User: The target is a CZB domain-containing protein: MAKAITAGTNASFMEVVKLDHVVYKMEIYKAFIGYHTLDAGQLSNHTHCRLGKWYYEGRGHQQCRDQTSYGQLEAPHARVHESGKAALQAFYAADYSAASQALATMEQSSEEVMGLLDRLVHLSH
The starting minibinder is: MKAEIVKYLLGLLKAQQEKPLSSSEQKEAQNLIQFAKEILENDIDGEEEFIEKAKEYLKRNNQ
Where do they meet?

Model: Every structure and binding outcome here is a computational prediction, not a measurement. The site is a mostly helical target surface, with hydrophobic and aromatic residues such as Met26, Tyr29, Phe32, Ile33, Phe91, Tyr96 and Leu103 beside polar Ser97, Ser100 and Glu107. The binder's first helix supplies most contacts, while its second rests against target Ile33.

User: The first design puts asparagine in place of binder Ala3, serine in place of Leu10, and leucine in place of both Gln17 and Glu41. On the target, Ala3 meets Glu107; Leu10 meets Phe32, Phe91, Ala99 and Ser100; Gln17 meets Ala94 and Tyr96; and Glu41 meets Ile33. Would you expect these mutations to loosen the hold?

Model: Yes, the predicted hold loosens, and the binder cannot be placed reliably. Small, polar serine probably suits Leu10's greasy surroundings poorly, though any of the mutations could contribute. The starting binder remains the parent sequence, which only a better design replaces.

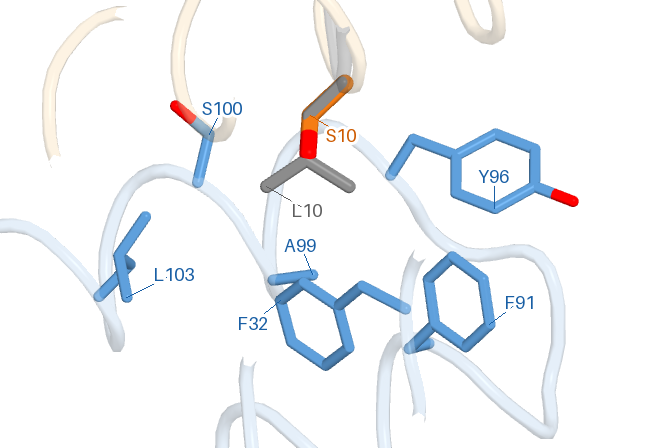
Serine (orange) in place of Leu10 (gray), overlaid on the parent pose, with target residues (blue) including Phe32 and Phe91. These views use one predicted model apiece and draw its polar contacts as dashes; the text counts only contacts that most of the models share.

User: Binder Leu13 lies against target Tyr96. I'm curious whether tryptophan in its place leaves the target bound more firmly.

Model: No, less firmly, the prediction says, and the pose is uncertain. The bulky indole may be hard to fit beside the target's aromatic rings.

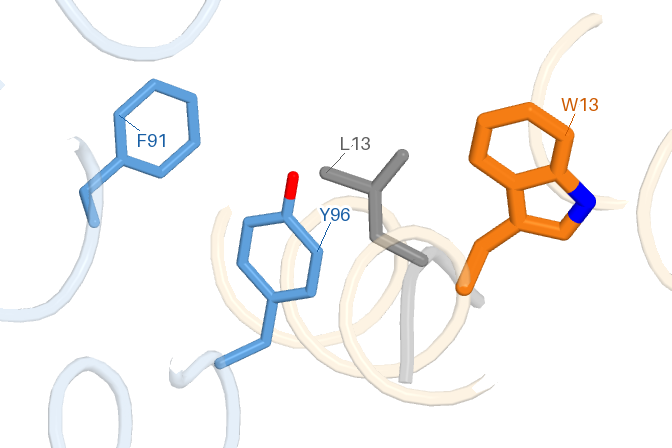
Tryptophan in place of Leu13, overlaid on the parent pose, with target Phe91 and Tyr96.

User: Binder Val6 contacts target Tyr29, Phe32 and Leu103, while binder Leu9 grazes target Phe32 and Ile33. Tell me if threonine in place of Val6, with aspartate in place of Leu9, compromises binding.

Model: Yes, predicted binding is compromised, and no dependable arrangement emerges. A hydroxyl and a carboxylate are likely costly to bury against this nonpolar patch, though their effects cannot be separated.

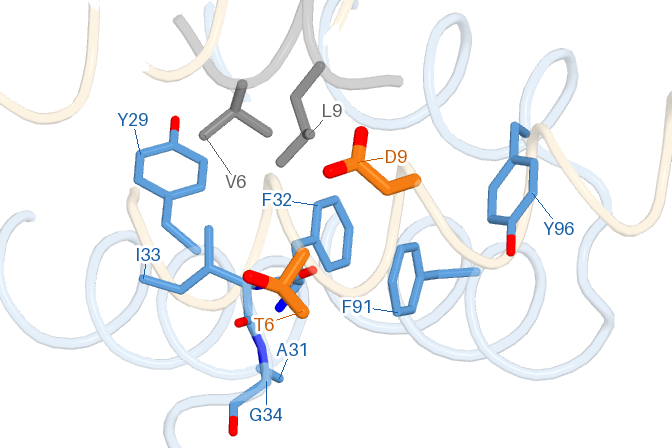
Threonine and aspartate in place of Val6 and Leu9, overlaid on the parent pose, with target Tyr29, Phe32 and Ile33.

User: Next, leucine replaces both Val6 and Lys14, methionine replaces Gln17, and isoleucine replaces Leu40. Val6 and Gln17 sit as before, Lys14 touches target Ser97, and Leu40 touches target Ile33. Would you expect a looser hold?

Model: Yes, it loosens in the model, leaving the contacts unclear. Altered branching may spoil the fit, or methionine may forfeit glutamine's hydrogen bonding, but no single mutation can be blamed.

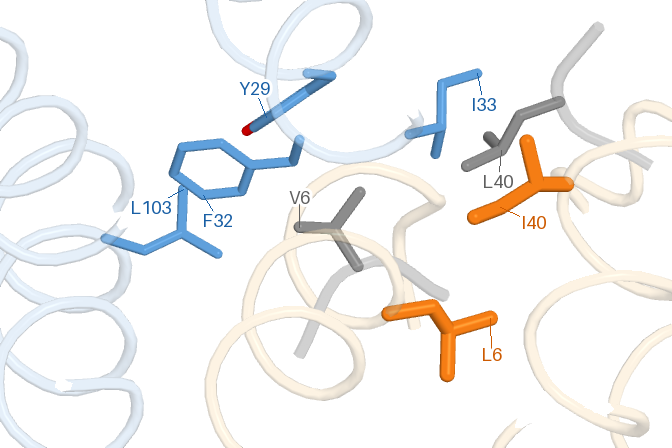
Leucine and isoleucine in place of Val6 and Leu40, overlaid on the parent pose, with target Tyr29, Phe32, Ile33 and Leu103.

User: Binder Gln17 hydrogen-bonds to the backbone of target loop residue Ala94 and leans on target Tyr96. Does arginine in its place leave the target bound more firmly?

Model: No, about as firmly by prediction, so Gln17 stays. Arginine is also a long hydrogen-bond donor and might serve similarly, but this pose is too uncertain to tell.

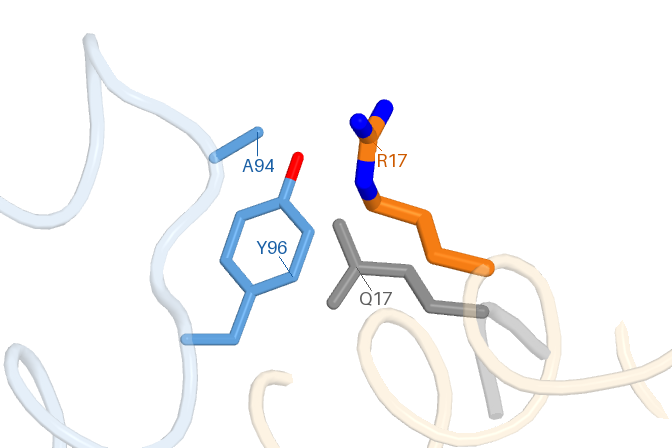
Arginine in place of Gln17, with target Ala94 and Tyr96.

User: Take arginine in place of Ala3, beside target Glu107, and isoleucine in place of Lys14, beside target Ser97. Tell me if they compromise binding.

Model: Yes, computed binding suffers. Arginine could in principle pair with the glutamate, but there is no trustworthy pose to support that. Crowding at position 3 or lost polarity at 14 might be responsible.

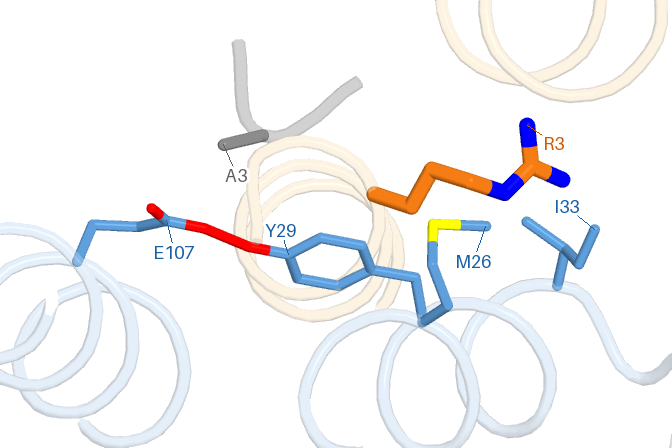
Arginine in place of Ala3, overlaid on the parent pose, with target Met26, Tyr29, Ile33 and Glu107.

User: Binder Lys7, on the first helix, only brushes target Leu103. Would you expect glutamine in its place to loosen the hold?

Model: No, it tightens the predicted hold. Gln7 settles against target Ser100 and hydrogen-bonds to both its backbone and its side chain. The amide's bonds apparently outweigh the contacts that binder Lys14 and Glu41 lose with target Ser97 and Ile33. Gln7 joins the parent sequence.

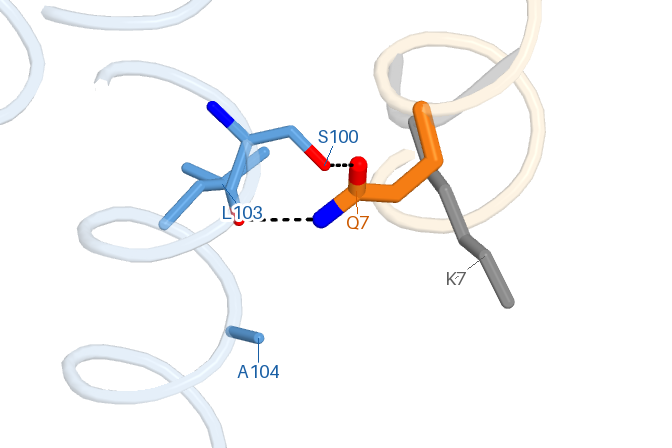
Glutamine in place of Lys7, with target Ser100, Leu103 and Ala104.

User: Now lysine replaces Leu13, next to target Tyr96, and aspartate replaces Glu25, a second-helix residue without lasting target contact. I'm curious whether the target is bound more firmly.

Model: Yes, more firmly in the prediction, and both mutations carry forward. Lys13 reaches target Phe91 as well as Tyr96, and binder Lys14 and Glu41 regain their contacts. Lysine's flexible stem may lie along the rings while its charge stays in water. That makes it the likelier contributor, though it is not tested alone.

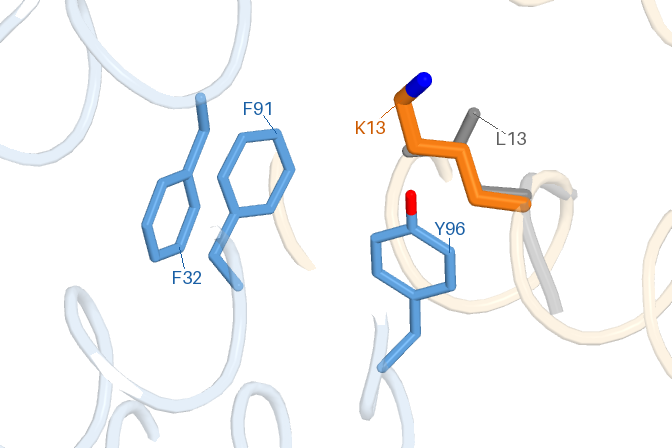
Lysine in place of Leu13, with target Phe32, Phe91 and Tyr96.

User: Binder Lys37, on the second helix, rests on target Ile33. Tell me if alanine in its place compromises binding.

Model: No, predicted binding is intact and about level. Alanine still touches target Ile33, suggesting that lysine's length and charge add little here. The parent sequence keeps Lys37.

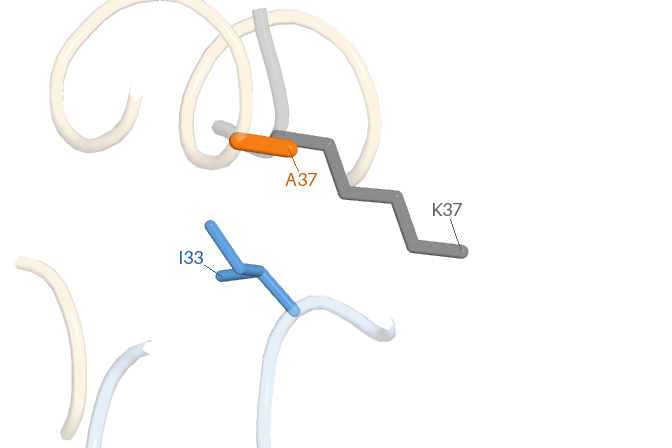
Alanine in place of Lys37, with target Ile33.

User: Would you expect methionine in place of Val6, which touches target Tyr29, Phe32 and Leu103, to loosen the hold?

Model: No, the modelled hold tightens. Met6 keeps target Tyr29 and Phe32 and trades Leu103 for Ile33. A longer, unbranched hydrophobic chain probably follows this surface better. Met6 enters the parent sequence.

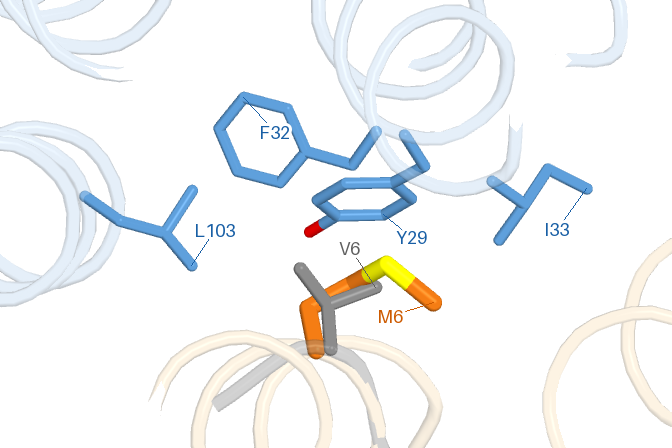
Methionine in place of Val6, with target Tyr29, Phe32, Ile33 and Leu103.

User: Binder Leu40, on the second helix, now contacts target Met26, Tyr29 and Ile33. I'd like to know whether phenylalanine in its place binds the target more firmly.

Model: No, about as firmly, as computed. The ring meets the same residues, so either hydrophobic side chain seems adequate. Leu40 stays.

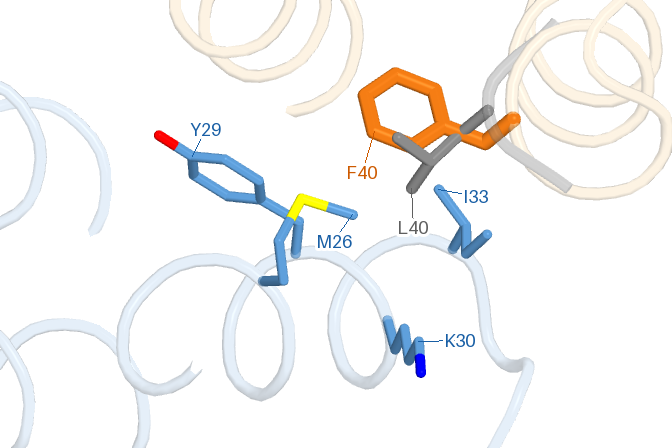
Phenylalanine in place of Leu40, with target Met26, Tyr29, Lys30 and Ile33.

User: This design restores valine in place of Met6, lysine in place of Gln7 and leucine in place of Lys13, and puts glutamate in place of Ile44, a loop residue with no stable target partner. On the target, Met6 touches Tyr29, Phe32 and Ile33; Gln7, Ser100 and Leu103; and Lys13, Phe91 and Tyr96. Tell me if binding is compromised.

Model: Yes, predicted binding is severely compromised. Lys7 lacks the hydrogen bonds to target Ser100, Leu13 misses target Phe91, and Val6 returns from target Ile33 to Leu103. Glu44 finds no consistent partner either, so the reversions are the likelier cause. The parent sequence stands.

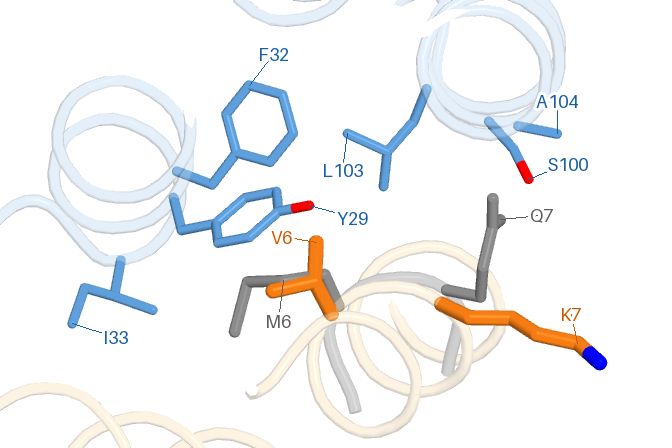
Valine and lysine in place of Met6 and Gln7, with target Tyr29, Phe32, Ile33, Ser100 and Leu103.

User: Would you expect valine in place of Lys13, which spans target Phe91 and Tyr96, to loosen the hold?

Model: Yes, the predicted hold loosens greatly, and the binder's placement becomes uncertain. Valine is probably too short to span those rings, and its branching near the backbone suits helices poorly. Lys13 stays.

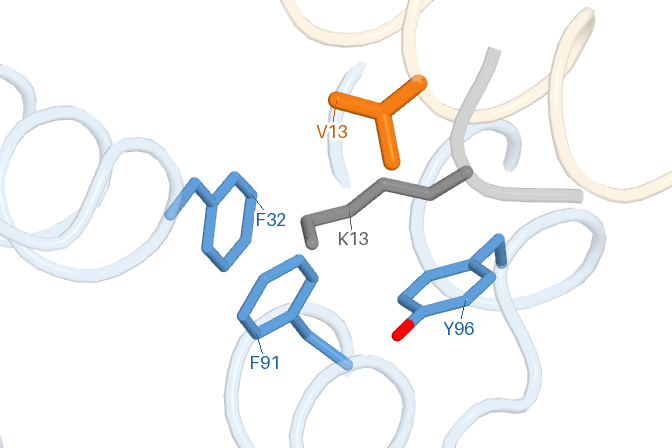
Valine in place of Lys13, with target Phe32, Phe91 and Tyr96.

User: Binder Lys2, at the start of the first helix, now touches target Met26 and Tyr29. I'm curious whether isoleucine in its place leaves the target bound more firmly.

Model: No, far less firmly in the model, so Lys2 stays. Ile2 keeps target Tyr29 but loses Met26. Binder Ala36 and Leu40 gain target Ile33 and Lys30 respectively, while binder Glu41 loses target Ile33. The binder may sit differently, though these changes do not clearly explain so large a drop.

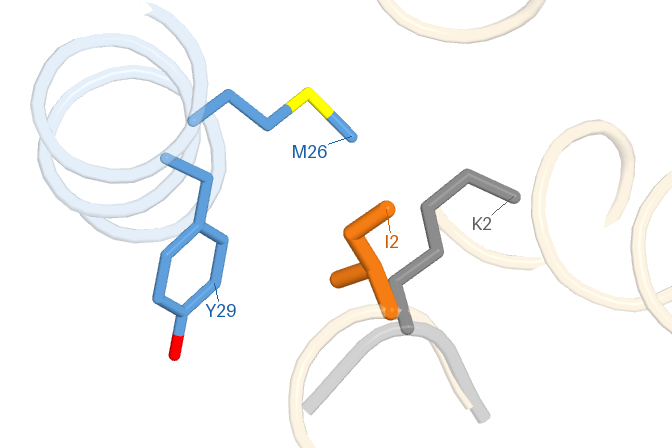
Isoleucine in place of Lys2, with target Met26 and Tyr29.

User: Combine arginine in place of Gln17, at target Ala94 and Tyr96, with phenylalanine in place of Leu40, at target Met26, Tyr29 and Ile33. Tell me if that compromises binding.

Model: No, expected binding is about unchanged. Arg17 retains the backbone hydrogen bond and lies against target Ala94 and Tyr96, while Phe40 keeps leucine's partners. Each seems to do its predecessor's job, and neither is adopted.

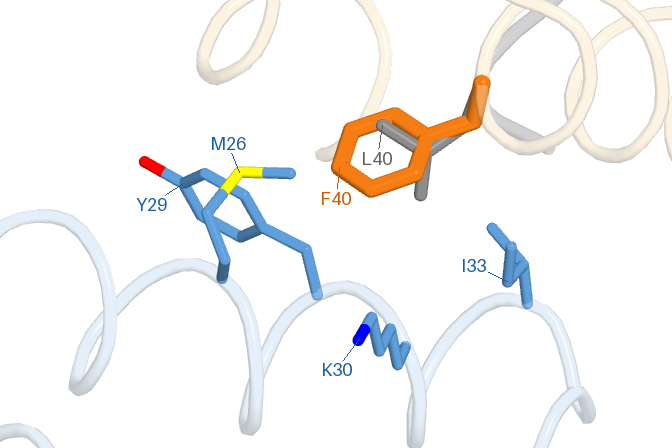
Phenylalanine in place of Leu40, with target Met26, Tyr29, Lys30 and Ile33.

User: Now serine replaces Met1, isoleucine replaces Lys2, phenylalanine replaces Leu40, and leucine replaces Glu41. Met1 has no persistent target contact, Lys2 and Leu40 sit as described, and Glu41 touches target Ile33 and Tyr35. Would you expect the hold to loosen?

Model: No, it is predicted to tighten, making this the parent sequence. Ile2 touches both target Met26 and Tyr29, Phe40 adds target Lys30, Leu41 keeps glutamate's partners, and Ser1 stays uninvolved. Leucine may suit those largely nonpolar partners better than a carboxylate does. Since Ile2 alone fares far worse and Phe40 alone is neutral, the mutations seem to depend on one another, and none earns sole credit.

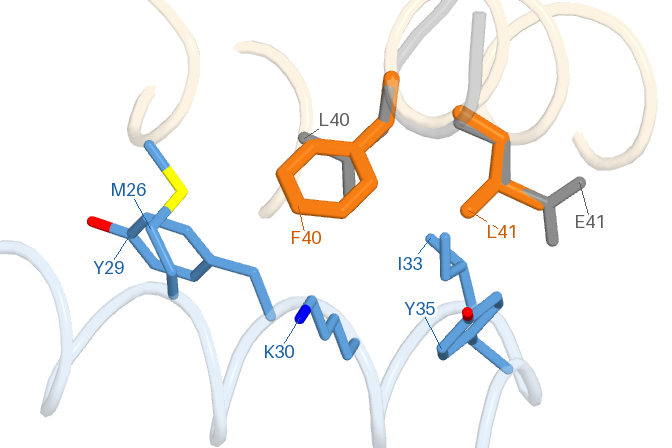
Phenylalanine and leucine in place of Leu40 and Glu41, with target Met26, Tyr29, Lys30, Ile33 and Tyr35.

User: Which design is best overall?

Model: That last one, with far better predicted binding than the start. It carries Ser1, Ile2, Met6, Gln7, Lys13, Asp25, Phe40 and Leu41: SIAEIMQYLLGLKKAQQEKPLSSSDQKEAQNLIQFAKEIFLNDIDGEEEFIEKAKEYLKRNNQ

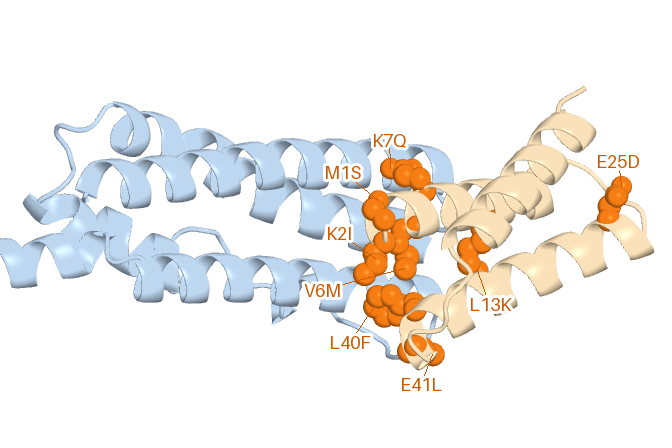
The final complex, with the target pale blue, the binder pale orange, and side chains that differ from the start as orange spheres.

User: What does this target want from a binder?

Model: The predictions favor a first helix combining hydrophobic contact with well-placed hydrogen bonds. The clearest evidence supports flexible methionine at position 6, against target Tyr29, Phe32 and Ile33, and glutamine at 7, bonded to target Ser100. Leucine at 10 covers target Phe32 and Phe91, and long, slender lysine at 13 appears to suit target Phe91 and Tyr96. Position 17 accepts glutamine or arginine as a donor to the backbone of target Ala94.

Around target Met26, Tyr29, Ile33 and Tyr35, the predictions favor binder Ile2, Phe40 and Leu41 as a set, tested together with Ser1, while position 37 tolerates alanine. They disfavor tryptophan or valine at 13 and isoleucine at 2 on its own. Less certainly, because those mutations come in groups, they also disfavor polar replacements at 6, 9 and 10, and arginine at 3 with isoleucine at 14.